# A minibinder for an RNA polymerase sigma factor

This site on an RNA polymerase sigma factor from candidate phyla bacteria poses a problem of mixed chemistry. Its helices present leucine, methionine and tyrosine side chains among lysines, arginines and glutamates. A binder has to cover the nonpolar surface while leaving nearby charges either paired or in water.

Target sequence: MEQNTENLSDEEVVQKVRSFDQELYAVIVDRYQGKLLRYALSLIKDEQQSLDVVQESFIKAFVNLQGFDTKKKFSSWIYRIVHNEAMNIIKKYHKETPLLDGIDFPSDENIEDDFTKQEITDAVKKCLREIPLLYSEPLELRYVEEKSYEEISDILHIPLGTVAIRISRAKKVMKRVCQKN

The starting binder has 67 residues in three helices: MAEYSEEEKKAMRKMIREARKAARKTINPELSMIIIYIIVMLVDALGLTEEEEEEMQEEEEEEEEEQ

A model of the two together, with the target as the first chain:
């Protein structure tokens, strides 16, 4: 009787939680806590704030669970909640350049530096930190969180064509930021 | 100009798969970004299209969903 929930889809678990078996929400938490923390950390880069975002996101998902359309992917829905919470935190604490949905930053093909140091590992970390969130978030979703372009479109609330363009630009920025002669 | 043998291409595809597995296992955002960088460079070296990347990812997700 106990481990049968392991074979249920997220959407099947959600249907049960909404009906009267609220304790099954722990299954959702177990499945997603690690993934959502990883995603929140990629956006905020602060462990405490990221933990708070994940906790708030699970609360919001639970409170709004009746409104979730079970014909859609639960994964994209809860990732979007995390994205929105993370952006609120970033906006609250980092107001210099808000990274709003739909804002494109121009590519700068002249980002090559004179790279001559034996500190290659530190240099790579430094240059990768310089990638704007506009680009680093789609890359994270694509390559770490394993989201399709359609899922990324839903999570970020941007058109599918914009996802494709942004990922293409993000790859170019990433390659050029760390390249040296 | 990078001309790779079929054996080298196969090894690079394997490296992409292993890098994606490693990315999923870490919560360190600096490490994740380094892993993404490695994947992007390998994909570029192989000349993979976006469609080919999606096919490769879908196959990996189906094979690894048991864990």
């Amino acid at each position: 009787m106990e481990q049968n929930t392991e074979n249920l889809s997220d959407e099947e678990v959600v249907q049960k939680v909404r009906s009267f078996d609220q304790e099954l929400y722990a299954v959702i938490v177990d499945r997603y806590q690690g993934k959502l923390l990883r995603y929140a950390l990629s956006l905020i880069k602060d462990e405490q704030q990221s933990l708070d975002v994940v906790q708030e996101s699970f609360i919001k998902a639970f409170v709004n669970l009746q409104g979730f359309d079970t014909k859609k992917k639960f994964s994209s829905w809860i990732y979007r909640i995390v994205h929105n919470e993370a952006m609120n935190i970033i906006k609250k604490y980092h107001k210099e350049t808000p990274l709003l949905d739909g804002i494109d930053f121009p590519s700068d093909e002249n980002i090559e530096d004179d790279f001559t140091k034996q500190e290659i590992t530190d240099a790579v970390k430094k240059c990768l930190r310089e990638i704007p969130l506009l680009y680093s978030e789609p890359l994270e979703l694509r390559y770490v969180e394993e989201k399709s372009y359609e899922e990324i479109s839903d999570i970020l609330h941007i058109p599918l064509g914009t996802v494709a363009i942004r990922i293409s630009r993000a790859k170019k920025v990433m390659k050029r930021v760390c390249q040296k002669n | 100009m990078a001309e790779y043998s079929e054996e080298e291409k196969k090894a690079m595809r394997k490296m992409i798969r292993e890098a994606r597995k490693a990315a999923r296992k870490t919560i360190n955002p600096e490490l994740s970004m380094i892993i993404i960088y490695i994947i992007v460079m390998l994909v570029d070296a192989l000349g993979l299209t976006e469609e080919e990347e999606e096919e490769m990812q879908e196959e990996e997700e189906e094979e690894e969903e048991e864990q």

Every structure and outcome here is a computed view of the interface, and nothing is measured at the bench. Each trial mutates the template, meaning the best design so far. Mutated residues always belong to the binder.

## Helix 3 and the nonpolar face of helix 2

Trial 1 changes Gln57 to Met, and the variant is predicted to be about as good a binder as the template. In helix 3, Gln57 hydrogen bonds to the target's Arg142 and to the backbone of its Glu146. Methionine gives up these bonds and lies against target Tyr143, while binder Arg20 gains a salt bridge to target Glu146. The gains and losses appear to cancel, and the template stays.

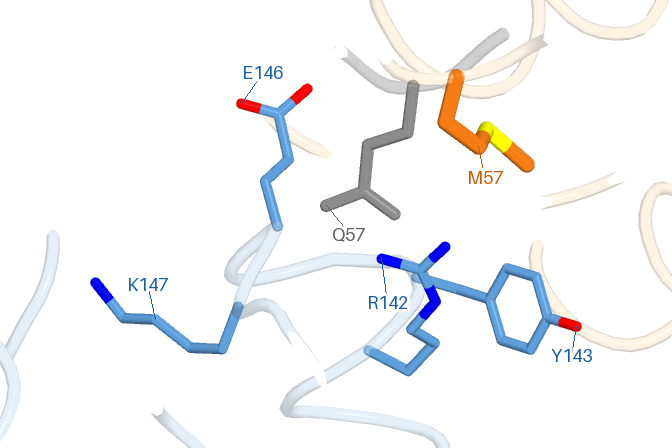
Gln57 to Met, with the old side chain in gray, the new one in orange, and target Arg142, Tyr143, Glu146 and Lys147 in blue. Here and below, any dashes link polar atoms that lie close in one sampled model; the text counts only contacts that most of the models share.

Trial 2 combines Met33 to Leu with Tyr37 to Ile, and the modeled complex is greatly destabilized. In the template, both helix 2 residues rest against target Leu128 and Met174, with Met33 also reaching target Ser136 and Tyr37 reaching target Cys178. The variant cannot be placed reliably. Shorter, branched side chains may fit this surface poorly, but the pair does not separate their effects.

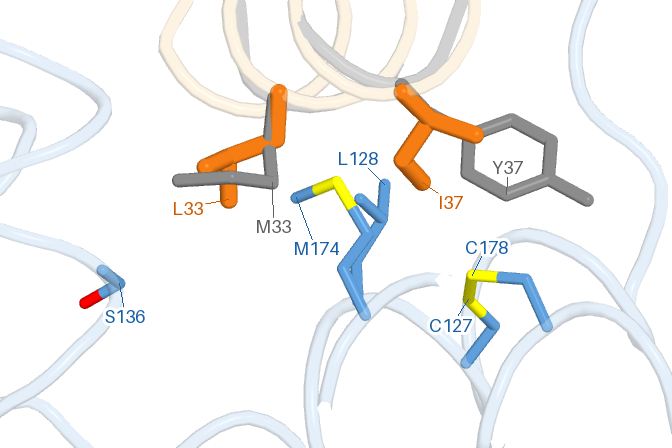
Met33 to Leu and Tyr37 to Ile, with target Leu128, Ser136, Met174 and Cys178.

Trial 3 introduces Thr26 to Gln and Glu54 to Tyr, after which the binder is expected to hold the target much as before. Loop position 26 only grazes target Arg38 with either side chain. Glu54 is similarly marginal to target Arg142, whereas tyrosine leans on the target's Arg142 and Ser148 and hydrogen bonds to its Tyr149 backbone. The added contact brings no clear benefit, and neither mutation is kept.

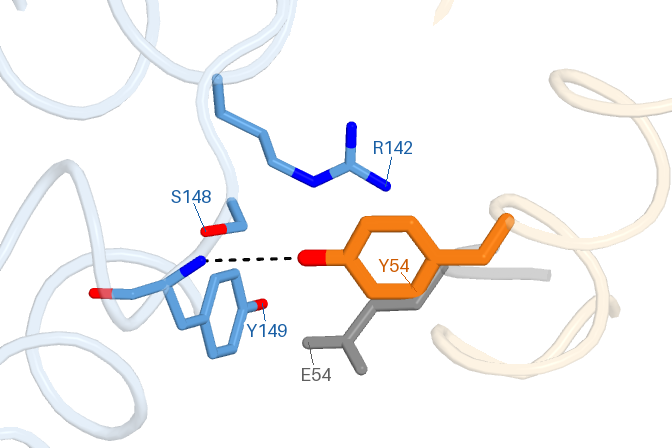
Glu54 to Tyr, with target Arg142, Ser148 and Tyr149.

Trial 4, Glu30 to Val with Ile36 to Tyr, gives a large predicted loss of affinity. Glu30 forms a salt bridge with target Arg129, and Ile36 nestles among target Leu139, Tyr143, Val144 and Met174. The variant has no dependable bound arrangement. The missing charge, crowding by the larger ring, or both could be responsible.

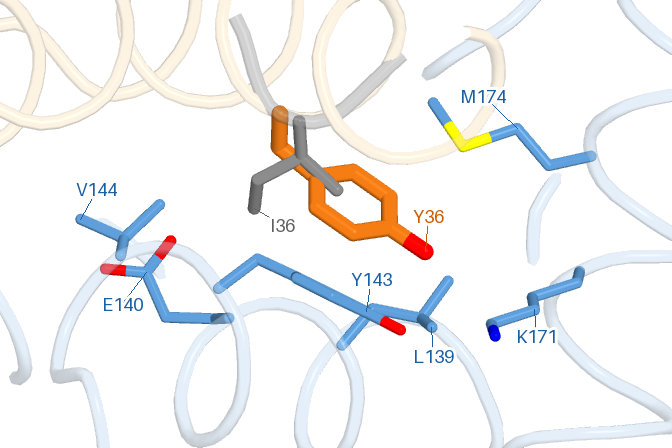
Ile36 to Tyr, with target Leu139, Tyr143, Val144 and Met174.

## Acidic side chains opposite the target's lysines

Trial 5 changes Asp44 to Gln, making a worse predicted binder than the template. Asp44, in helix 2, forms a salt bridge with target Lys175. Glutamine still touches that lysine and hydrogen bonds to it, which suggests that a neutral partner is an incomplete substitute for a negative charge here.

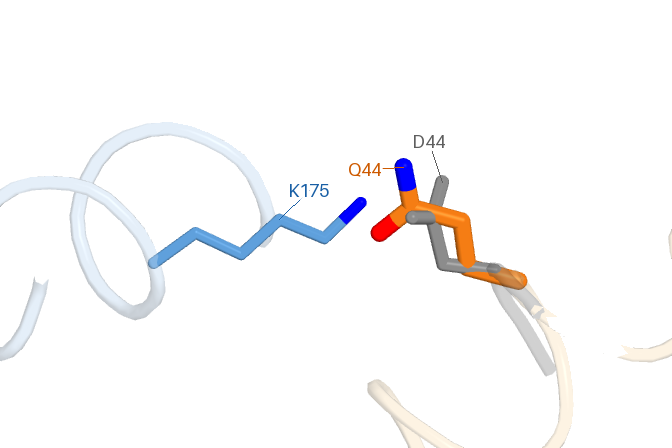
Asp44 to Gln, with target Lys175.

Trial 6 models Glu53 to Pro with Glu61 to Asp, and the complex is strongly destabilized. Glu53 hydrogen bonds to target Tyr143 and pairs with target Lys171, while Glu61 sits near the like charge of target Glu146. The variant's position is too uncertain for its contacts to be read. Proline removes the carboxylate and tends to break helices, so it is the likelier cause, though it is not tested alone.

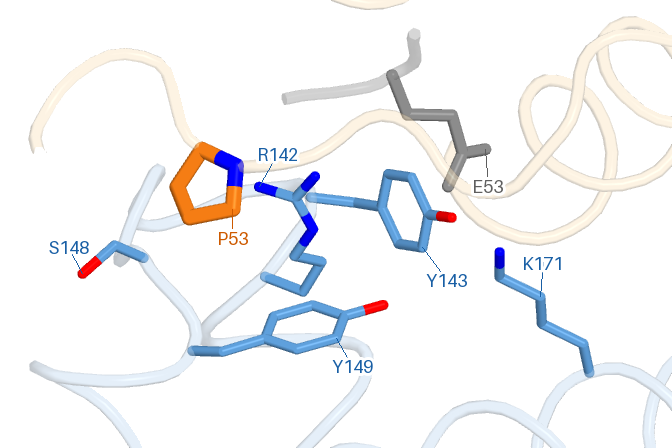
Glu53 to Pro, laid onto the template's pose, with target Arg142, Tyr143, Tyr149 and Lys171.

Trial 7 makes the single mutation Glu53 to Val, and the binder is predicted to hold the target more loosely. Valine only skims target Arg142 and Tyr143, and both the hydrogen bond and the salt bridge disappear. Those polar links probably matter, although valine's low helix propensity may also contribute. Glu53 stays.

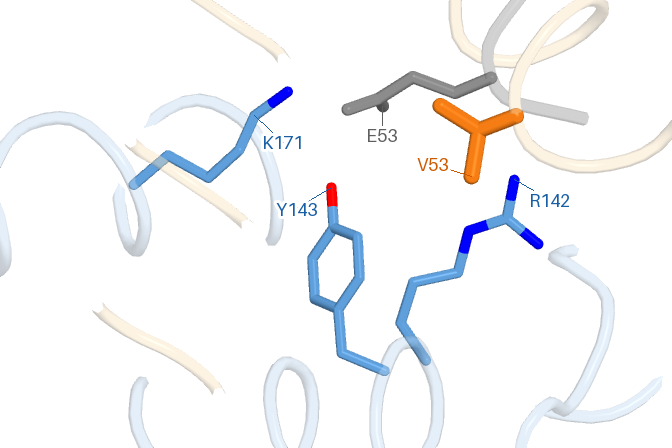
Glu53 to Val, with target Arg142, Tyr143 and Lys171.

## Helix 2 and its flanking helices

Trial 8, Pro29 to Val with Tyr37 to Ser, brings a steep drop in predicted affinity. Pro29, at the start of helix 2, sits against target Leu41, and Tyr37 covers target Leu128, Met174 and Cys178. No trustworthy placement emerges for the variant. Small, polar serine would plausibly leave that patch uncovered, but losing the proline may matter too.

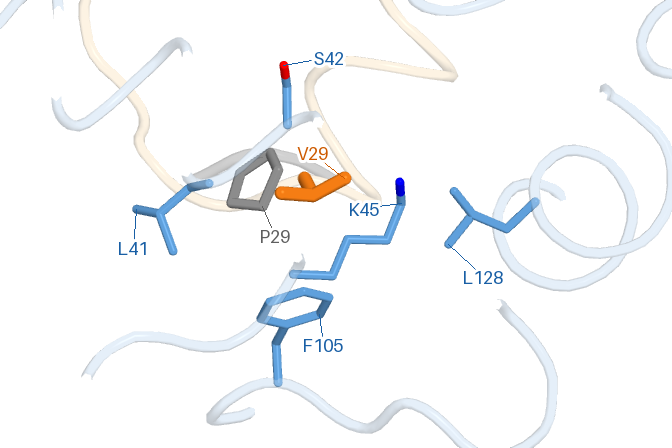
Pro29 to Val, with target Leu41, Ser42, Lys45, Phe105 and Leu128.

Trial 9 changes Arg13 to Lys, and the variant is computed to bind about as well as the template. Neither side chain makes lasting contact with the target from this helix 1 position, and the charge is conserved. Elsewhere, binder Glu50 gains a salt bridge to target Lys171 and binder Ile27 loses contact with target Arg38. The mutation is not carried forward.

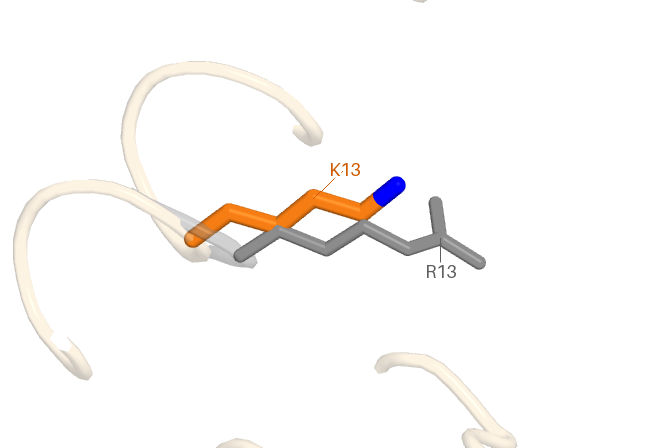
Arg13 to Lys, with no target residue near enough to be drawn.

Trial 10 takes Tyr37 to Ile alone, and the modeled complex is destabilized. Isoleucine meets the same target residues as tyrosine: Leu128, Met174 and Cys178. However, binder Ile34 shifts from target Lys125 and Leu128 to Val124, and binder Glu30 loses its salt bridge to target Arg129. The ring may therefore help to seat helix 2. The penalty is smaller than in trial 2, which implies that Met33 to Leu adds harm, at least alongside Ile37.

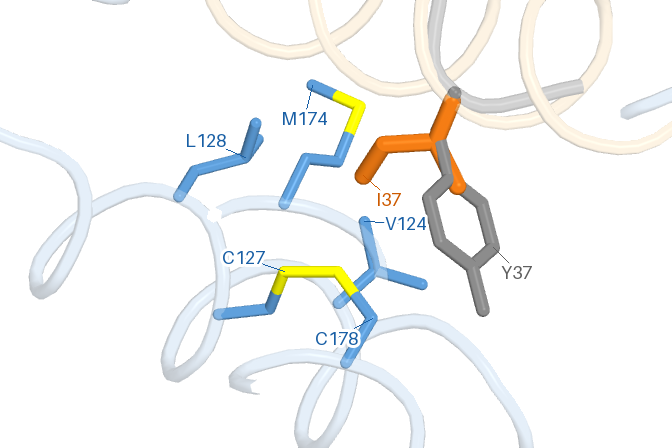
Tyr37 to Ile, with target Val124, Leu128, Met174 and Cys178.

Trial 11 introduces Ile34 to Trp and Val40 to Glu, and binding is expected to be far looser. Ile34 lies along target Lys125 and Leu128, and Val40 fits between target Tyr143, Lys171 and Met174. The variant finds no convincing position on the target. Tryptophan may be too bulky, and glutamate may be costly to bury even near a lysine, but the two effects cannot be told apart.

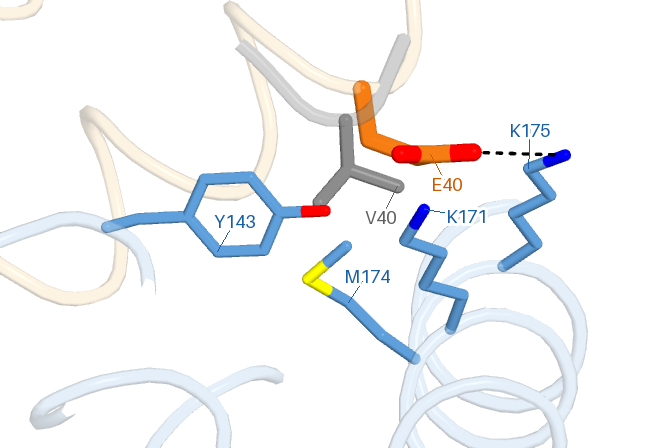
Val40 to Glu, with target Tyr143, Lys171, Met174 and Lys175.

Trial 12, Val40 to Tyr, gives a large predicted affinity loss on its own. Valine's contacts with target Tyr143, Lys171 and Met174 give way to an uncertain binding mode. The space probably cannot take a ring without pushing helix 2 away from the target.

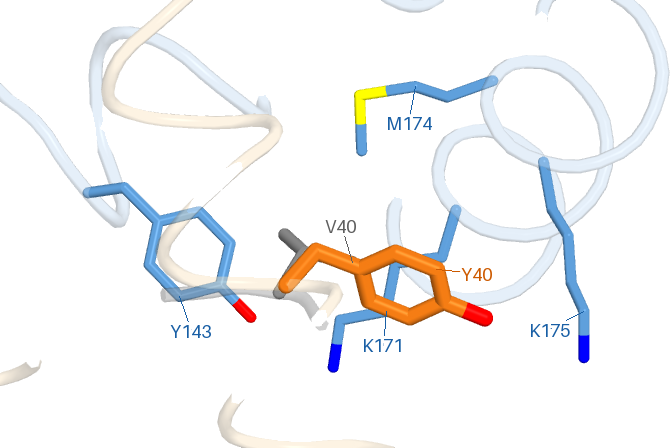
Val40 to Tyr, with target Tyr143, Lys171, Met174 and Lys175.

Trial 13 pairs Asp44 to Trp with Glu53 to Asp, and the result is a worse predicted binder than the template. Tryptophan rests against target Lys175 but cannot form the salt bridge. Asp53 keeps the links to target Tyr143 and Lys171 and adds a salt bridge to target Arg142. Read with trial 5, this points toward the lost charge at position 44, without clearing the shorter acid at 53.

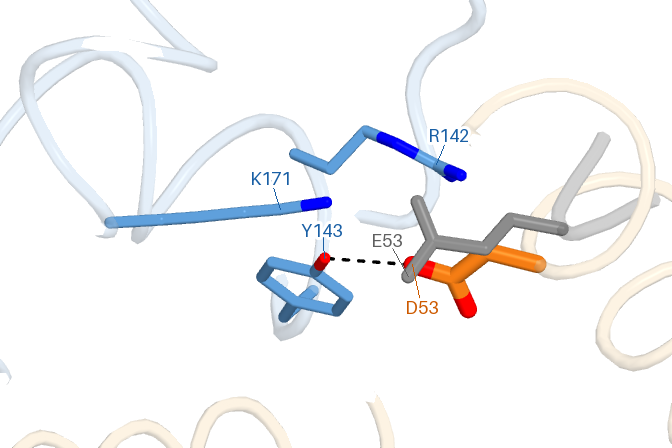
Glu53 to Asp, with target Arg142, Tyr143 and Lys171.

Trial 14 models Val40 to Trp, and the complex is severely destabilized. As with tyrosine, the variant cannot be located with confidence. A second large ring faring so poorly supports the idea that valine occupies a tight space. The starting design is still the template.

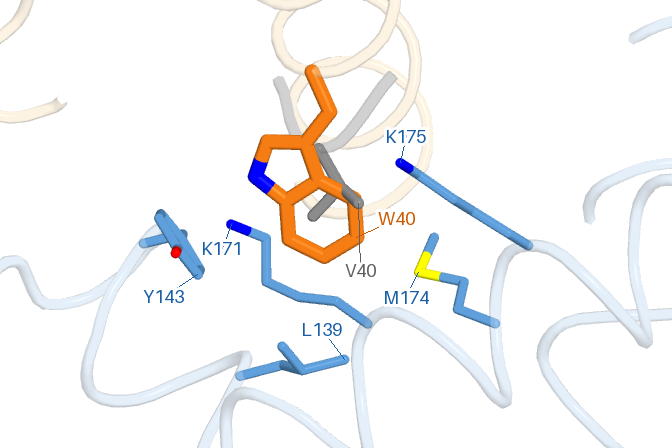
Val40 to Trp, with target Leu139, Tyr143, Lys171, Met174 and Lys175.

## The target surface from Glu140 to Glu146

Trial 15 changes Gln57 to Phe, and the binder is predicted to hold the target far more tightly. Glutamine's hydrogen bonds to target Arg142 and Glu146 are replaced by a ring lying against target Arg142 and Tyr143. In helix 1, binder Arg20 gains a hydrogen bond to the target's Tyr143 backbone, and binder Arg24 settles against target Arg38 and Val144. Binder Ile27, Met33 and Ile36 lose some contact.

Methionine also reaches target Tyr143 in trial 1, without benefit, so nonpolar character alone seems insufficient. A flat, rigid aromatic ring may better suit the neighboring arginine and tyrosine. This variant becomes the template.

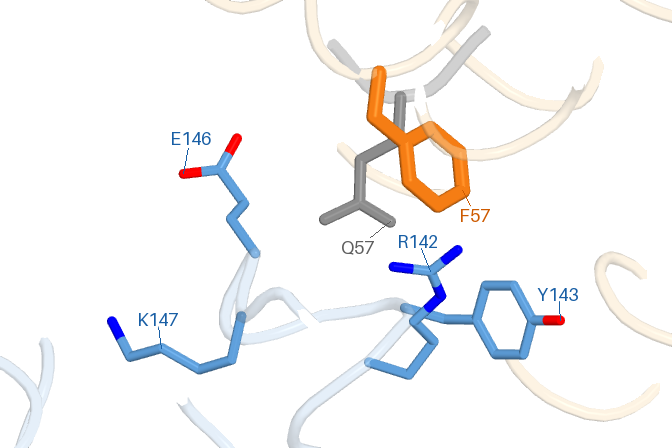
Gln57 to Phe, with target Arg142, Tyr143, Glu146 and Lys147.

Trial 16, Ser32 to Val with Thr49 to Asp, gives a predicted affinity gain over the Phe57 template. Ser32 in helix 2 hydrogen bonds to target Glu140, whereas valine only brushes target Glu140 and Val144. Loop position 49 has no persistent target contact before or after, and binder Ile27 regains its contact with target Arg38. These contacts do not readily explain the gain, and neither mutation can be credited alone. Both are kept.

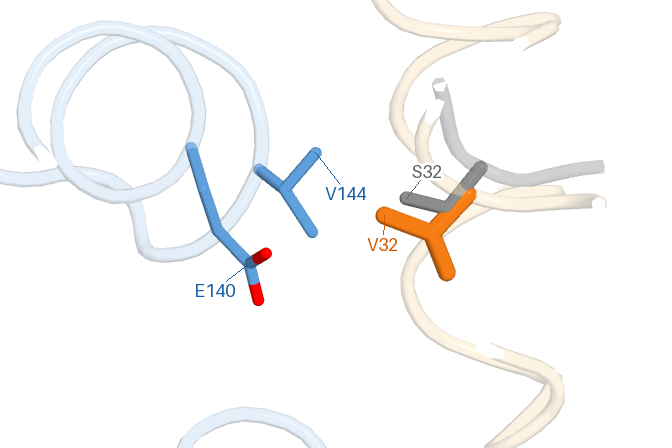
Ser32 to Val, with target Glu140 and Val144.

## The whole interface

The best design overall carries Ser32 to Val, Thr49 to Asp and Gln57 to Phe. Its interface is modeled with confidence, and it is predicted to bind far better than the starting design.

Final sequence: MAEYSEEEKKAMRKMIREARKAARKTINPELVMIIIYIIVMLVDALGLDEEEEEEMFEEEEEEEEEQ

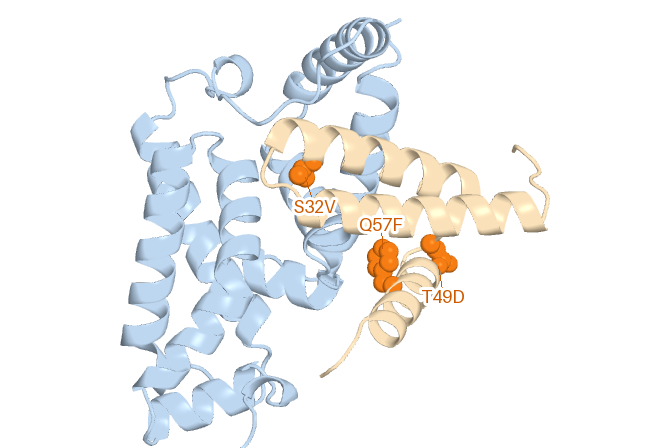
The final complex, with the target in pale blue, the binder in pale orange, and the changed side chains Val32, Asp49 and Phe57 as orange spheres.

The predictions favor a closely fitted nonpolar face on binder helix 2. Position 40 does best with compact valine, set among target Leu139, Tyr143, Lys171 and Met174. Position 37 prefers tyrosine to isoleucine over target Leu128, Met174 and Cys178. Binder Met33, Ile34 and Ile36 also look worth keeping, although they are changed only in pairs of mutations.

Around that face, the predictions favor acids at binder positions 44 and 53, opposite target Lys175 and Lys171, and phenylalanine at 57 beside target Tyr143, the clearest single improvement. Val32 and Asp49 are supported only together. The changes to avoid are large rings at 40, smaller side chains at 37, and loss of the negative charge at 44 or 53.